# Mutating a minibinder against a JAB domain-containing protein

The target is a JAB domain-containing protein from Pseudomonadota.

Target sequence: MSEVTISDLASRYEHDLAAPERCGFVLPDGSVVEVQNICHEPADGFDIAAEDLLKYEDNAIASWHTHTGTDCNLTRDDLASFLNYPHLHHYIVGSDGVACYAVEQGRVVRAATYSSSRHAEEHPLRAD

Starting binder: QRTLRARVRLRAPSIASSILTNQDDDTIEPEVIPEPTDDPNVVDVEIFVDESDFVEEEAYFVDFYDADGNEVAQALLLLGDGVLEARALPR

Every structure and every effect on binding described here comes from a computational prediction, and none has been measured.

## Round 1: Q23E/L84S/E85Q

In the starting binder, Q23 rests against target L79, R107 and V108 and hydrogen bonds to the V108 backbone. Binder L84 has no consistent contact, and E85 forms a salt bridge with target R110.

Predicted affinity decreases sharply, so the starting design remains the parent. The model cannot place the mutant reliably. Glutamate lacks glutamine's amide hydrogen bond donor, which may matter beside the V108 backbone, but the other two mutations could also be responsible.

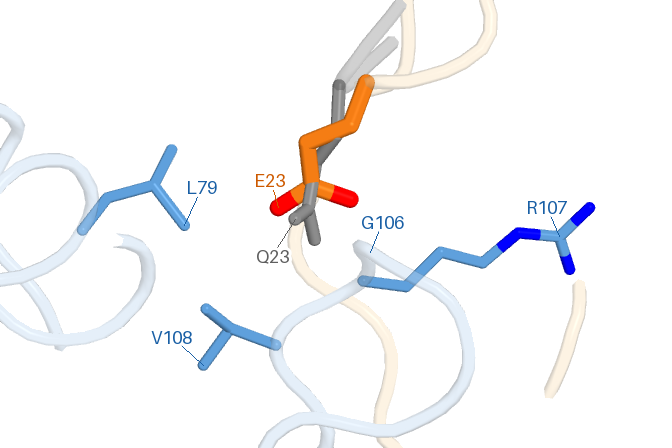
Q23E beside target L79, R107 and V108, with the old side chain in gray, the new one in orange and target residues in blue. Here and below, any dashes link polar atoms that lie close in one sampled model; the discussion ignores those that don't recur across predictions.

## Round 2: E57G

Binder E57, in a loop, meets target R110 through a backbone-to-backbone hydrogen bond, side-chain packing and a salt bridge.

The mutant ranks about level with the parent and is not kept. Glycine retains the backbone bond while giving up the side-chain contacts, and binder T21 loses its hydrogen bond to target R76. The backbone interaction seems to be what counts at this position.

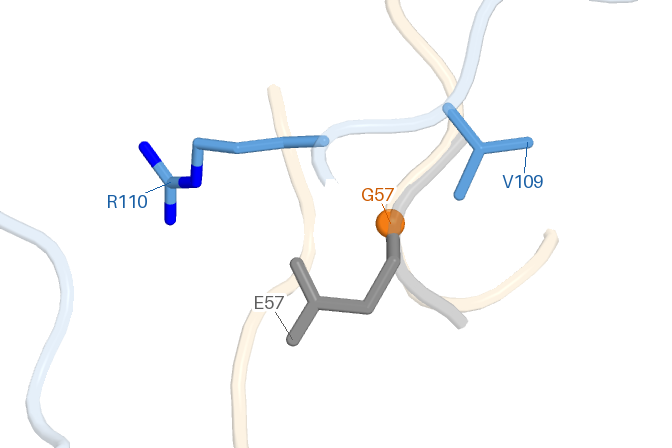
E57G with target V109 and R110.

## Round 3: D24Y/L78Y

Binder loop residue D24 pairs with the charge of target R107, and strand residue L78 lies against target R110.

This pair is strongly disfavored by the calculation and is dropped. No dependable binding mode emerges. Losing the acid beside R107 could explain that, as could crowding R110 with an aromatic ring.

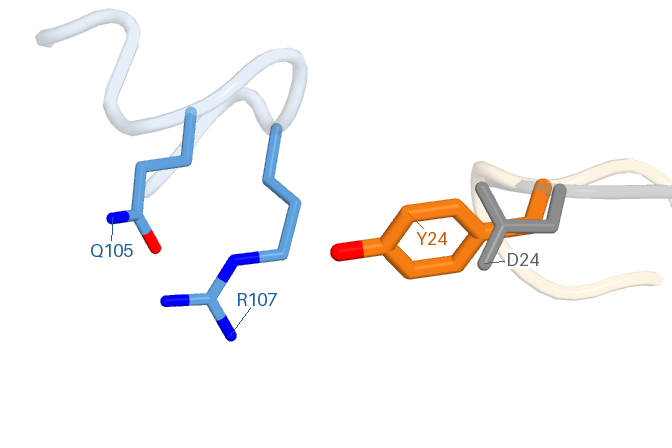
D24Y with target Q105 and R107.

## Round 4: E85D

Binder E85 reaches from its strand to make a salt bridge with target R110.

Predicted affinity is essentially unchanged, and the parent stays. Aspartate, one carbon shorter, makes no lasting contact with the target, so this salt bridge appears dispensable here.

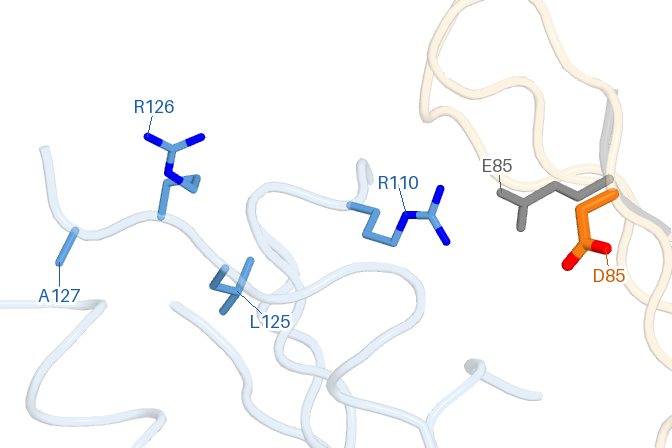
E85D with target R110, L125, R126 and A127.

## Round 5: E57I

The parent's E57 contacts target R110 with both its backbone and its side chain.

With isoleucine, the design is much less likely to bind, by the model, and is set aside. Its placement on the target becomes uncertain. Since glycine is tolerated, the lost charge is a poor explanation. More plausibly, a bulky β-branched residue resists the loop shape needed for the backbone hydrogen bond.

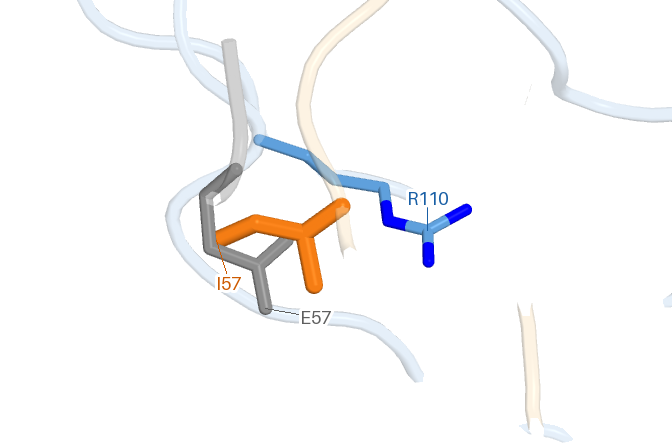
E57I with target R110.

## Round 6: L78Q

Binder L78 provides a nonpolar surface against target R110.

The mutant is expected to be a weaker binder and is not carried forward. The model finds no convincing arrangement for the complex. Arginine has a long aliphatic stem, and a compact hydrophobic neighbor probably suits it better than a polar amide does.

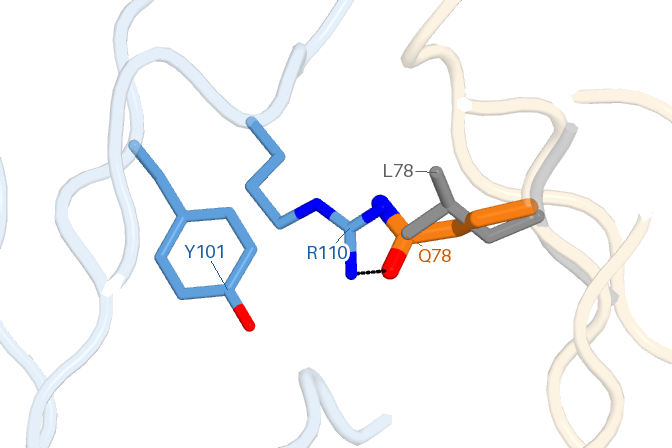
L78Q with target Y101 and R110.

## Round 7: A59E/V83F

Binder A59 only grazes target L74, L79 and V108, while V83 has no regular contact with the target.

The double mutant ranks far lower, leaving the parent in place. There is no trustworthy complex to inspect. A carboxylate would be a poor match for the hydrophobic patch around position 59, although V83F could also disturb the binder's own fold.

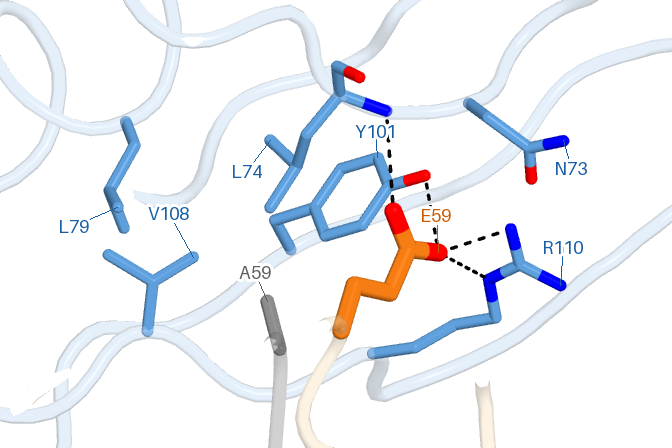
A59E with target L74, L79, Y101 and V108.

## Round 8: R87N

Binder R87 leans on target N73 and forms a salt bridge with target D96.

Predicted affinity increases substantially, and R87N becomes the new parent. Asparagine keeps the N73 contact without the salt bridge. Elsewhere, binder L76 gains contact with target L74, and binder T21 loses its hydrogen bond to target R76.

This mutation stands alone, so it gets the credit, though the contacts do not fully explain the gain. A shorter side chain may let the binder's sheet settle closer to the target loop. Shedding a positive charge may also help against a site containing R76, R107 and R110.

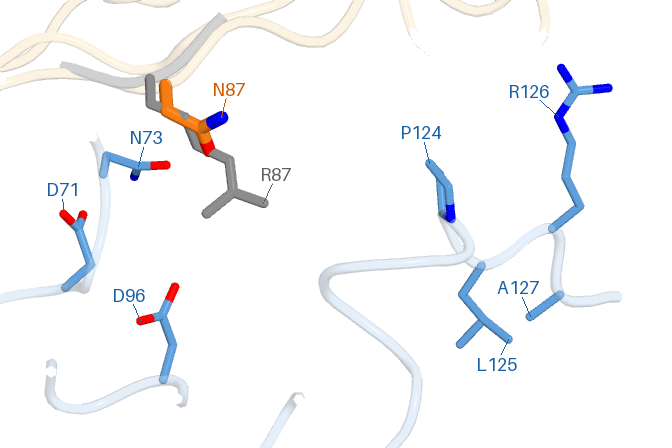
R87N with target D71, N73 and D96.

## Round 9: D24P/E58D

Binder D24 and E58 both form salt bridges with target R107, and E58 also lies along its side chain.

By the model, this variant is far less likely to bind, and it is discarded. It has no well-defined position on the target. Proline removes one acid and constrains the loop, while aspartate shortens the other, so R107 may lose both partners.

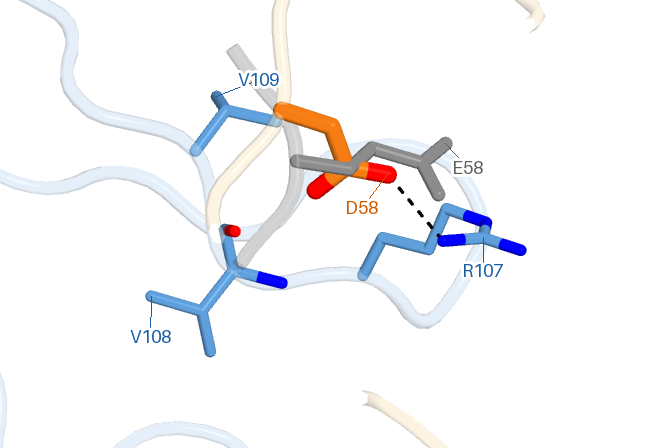
E58D with target R107, V108 and V109.

## Round 10: L76M/E85D

Binder L76 sits against target N73 and L74, and E85 pairs with target R110.

The calculation heavily disfavors the combination, so the parent is retained. Methionine touches the same residues as leucine, and D85 again loses the salt bridge. E85D made little difference in round 4, which points toward L76M, perhaps because a flexible chain fits less snugly. That earlier test lacked R87N, however, so the attribution is tentative.

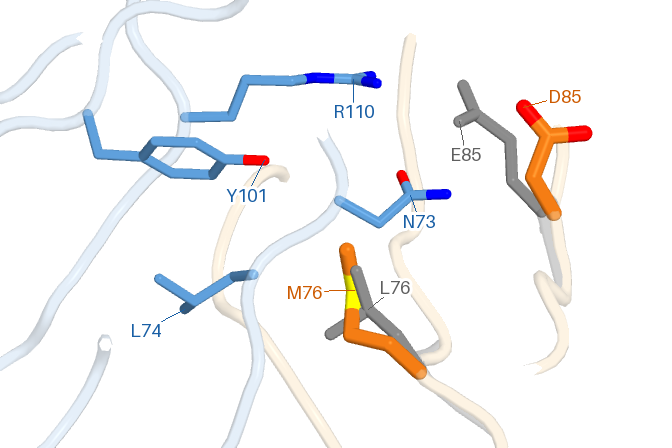
L76M/E85D with target N73, L74, Y101 and R110.

## Round 11: D24E/F61H

Binder D24 forms a salt bridge with target R107. Binder F61, on a strand, spreads its ring across target L74, T75, R76 and L79.

The result is expected to be a much weaker binder and is not adopted. The binder shifts on the target. E24 keeps the salt bridge, but H61 touches only R76. A smaller, more polar ring probably covers the leucines poorly, making F61H the likelier cause, though it is not tested alone.

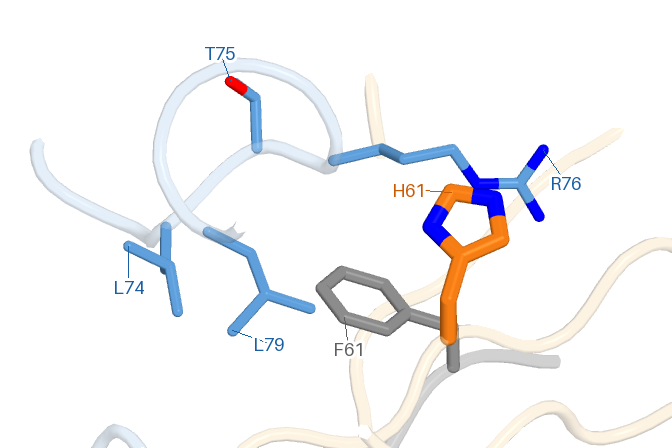
F61H with target L74, T75, R76 and L79.

## Round 12: I28K

Binder I28 lies in a loop and makes no consistent contact with the target.

The ranking hardly moves, and the parent keeps isoleucine. Lysine makes no stable contact either, as would be expected for a position away from the interface.

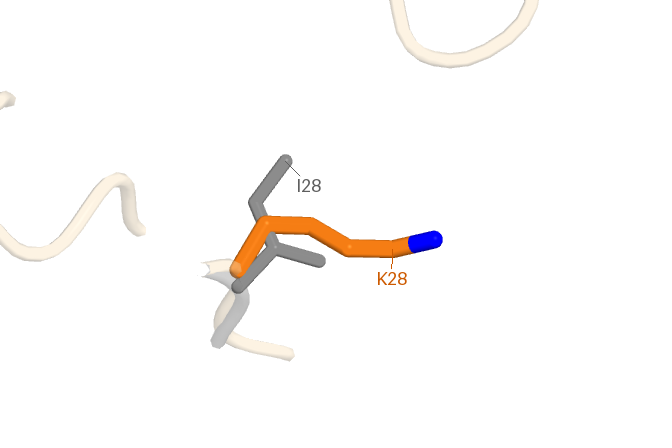
I28K, with no target residue near enough to be drawn.

## Round 13: E58R/F61Y/N87A

Binder E58 pairs with target R107, F61 covers target L74, T75, R76 and L79, and N87 touches target N73.

Predicted affinity falls steeply, and none of the mutations is kept. The model cannot settle on a complex. Arginine at 58 would face another positive charge, tyrosine adds a hydroxyl near a hydrophobic patch, and alanine may be too short to reach N73. Any of these could contribute.

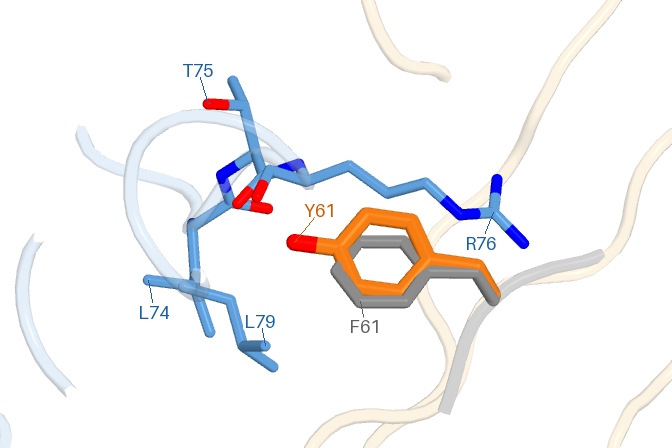
F61Y laid onto the parent's pose, with target L74, T75, R76 and L79.

## Round 14: D68N/G80D

Binder D68 is in a loop with no steady target contact, and G80 just brushes target R110.

The pair is favored by the calculation and becomes the parent. D80 forms a salt bridge with R110, while N68 stays out of contact. Binder E57 gives up its side-chain interactions with R110, F61 loses target L79, and T21 regains its hydrogen bond to target R76.

D80 appears to take over from E57 as a charge partner for R110. That makes it the more likely source of the gain, although D68N is not separated from it.

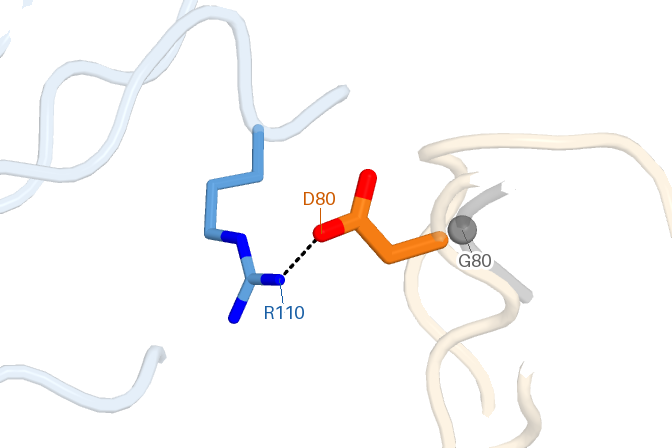
G80D with target R110.

## Round 15: A59V/E85V/N87D

Binder A59 lightly touches target L74 and V108, E85 pairs with target R110, and N87 rests on target N73.

This variant ranks much lower and is dropped, despite several new contacts. V59 presses against L74 and makes a backbone hydrogen bond with V108, and D87 hydrogen bonds to N73. Binder F61 and P90 pick up target L79 and T70, respectively. Meanwhile, V85 loses the salt bridge and binder L76 loses N73. These changes do not clearly account for so large a decline.

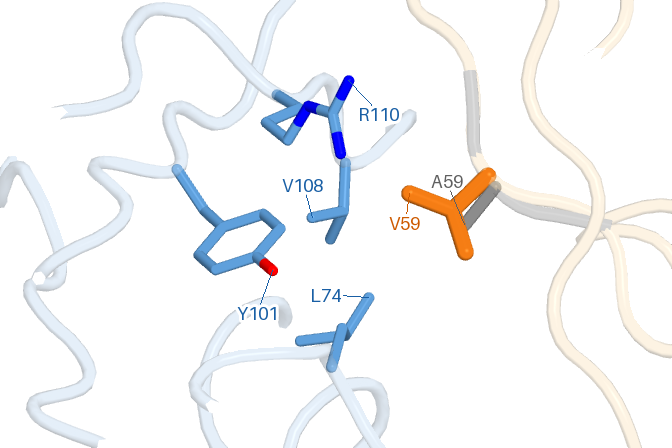
A59V with target L74, Y101, V108 and R110.

## Round 16: E57N/Q74I/L78I

Binder E57 now holds target R110 only through the backbone. Binder Q74 lies against target R76, and L78 against R110.

The triple mutant is expected to be a stronger binder and takes over as the parent. N57 preserves the backbone hydrogen bond, I78 maintains the packing on R110, and I74 only skims R76. Binder F61 trades target L74 for L79, while binder L76 picks up L74.

Asparagine, like glycine, accepts backbone angles that isoleucine resists, which fits rounds 2 and 5. Isoleucine suits strands such as those holding binder positions 74 and 78. Both explanations are plausible, but no single mutation can be credited.

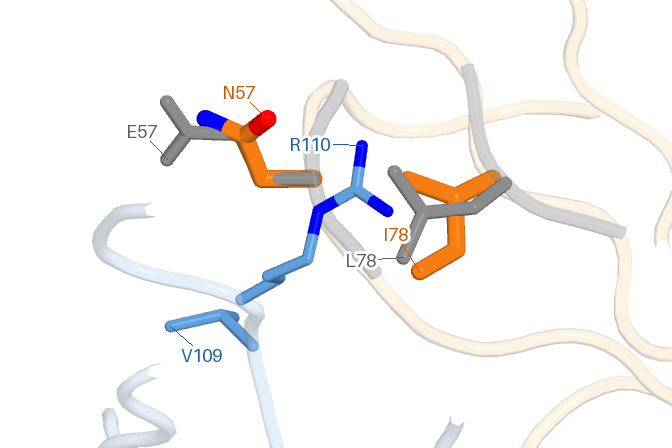
E57N/L78I with target V109 and R110.

## Round 17: E58D/F61D/E85F

Binder E58 and E85 form salt bridges with target R107 and R110, respectively, and F61 covers target T75, R76 and L79.

The model rates this mutant far less likely to bind, and the parent stands. No reliable docking is found. Replacing the phenyl ring with a small charged group probably strips away important packing, and the other mutations may weaken both salt bridges.

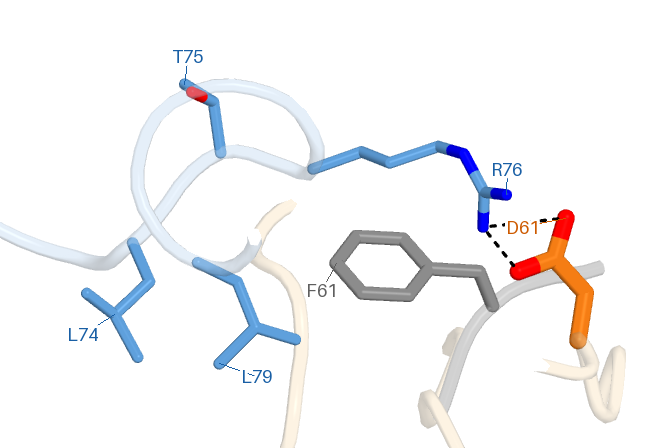
F61D with target T75, R76 and L79.

## What this target wants from a binder

The best design comes from round 16 and carries E57N/D68N/Q74I/L78I/G80D/R87N. It has a confidently modelled interface and ranks far higher than the start.

Final binder: QRTLRARVRLRAPSIASSILTNQDDDTIEPEVIPEPTDDPNVVDVEIFVDESDFVENEAYFVDFYDANGNEVAIALLILDDGVLEANALPR

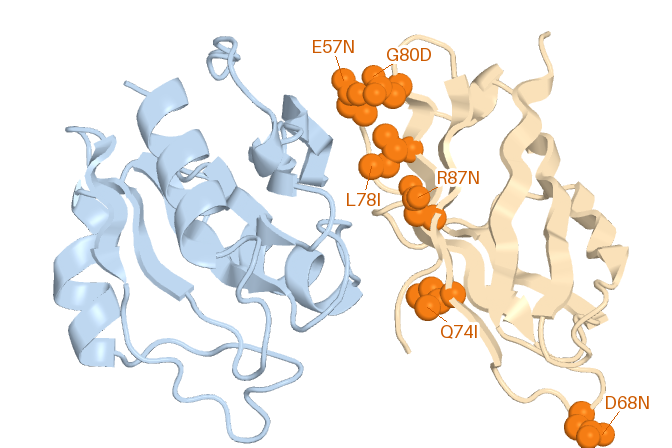
The whole final complex, with the target in pale blue, the binder in pale orange and side chains that differ from the start as orange spheres.

The predictions favor acidic partners for the target's arginines: binder D24 and E58 for R107, D63 for R76, and D80 and E85 for R110. These are not all equally important, since the salt bridges from E57 and E85 can each be lost from the starting design at little predicted cost.

They also favor backbone pairing with the target's strand, from binder N57 to R110 and from A59 to V108. Binder Q23 adds a hydrogen bond to the V108 backbone, and T21 one to target R76. Position 57 accommodates glutamate, glycine or asparagine, but isoleucine should be avoided.

For packing, the favored residues are phenylalanine at binder position 61 over target T75, R76 and L79, leucine at 76 against target N73 and L74, and leucine or isoleucine at 78 against R110. Beside target N73, neutral asparagine at 87 is strongly preferred to arginine, even at the price of a salt bridge.

The calculation disfavors glutamine at binder position 78. Every variant that alters Q23, D24, E58, A59, F61 or L76 also ranks much lower, so these are best left alone, with the caveat that each is changed only alongside other mutations.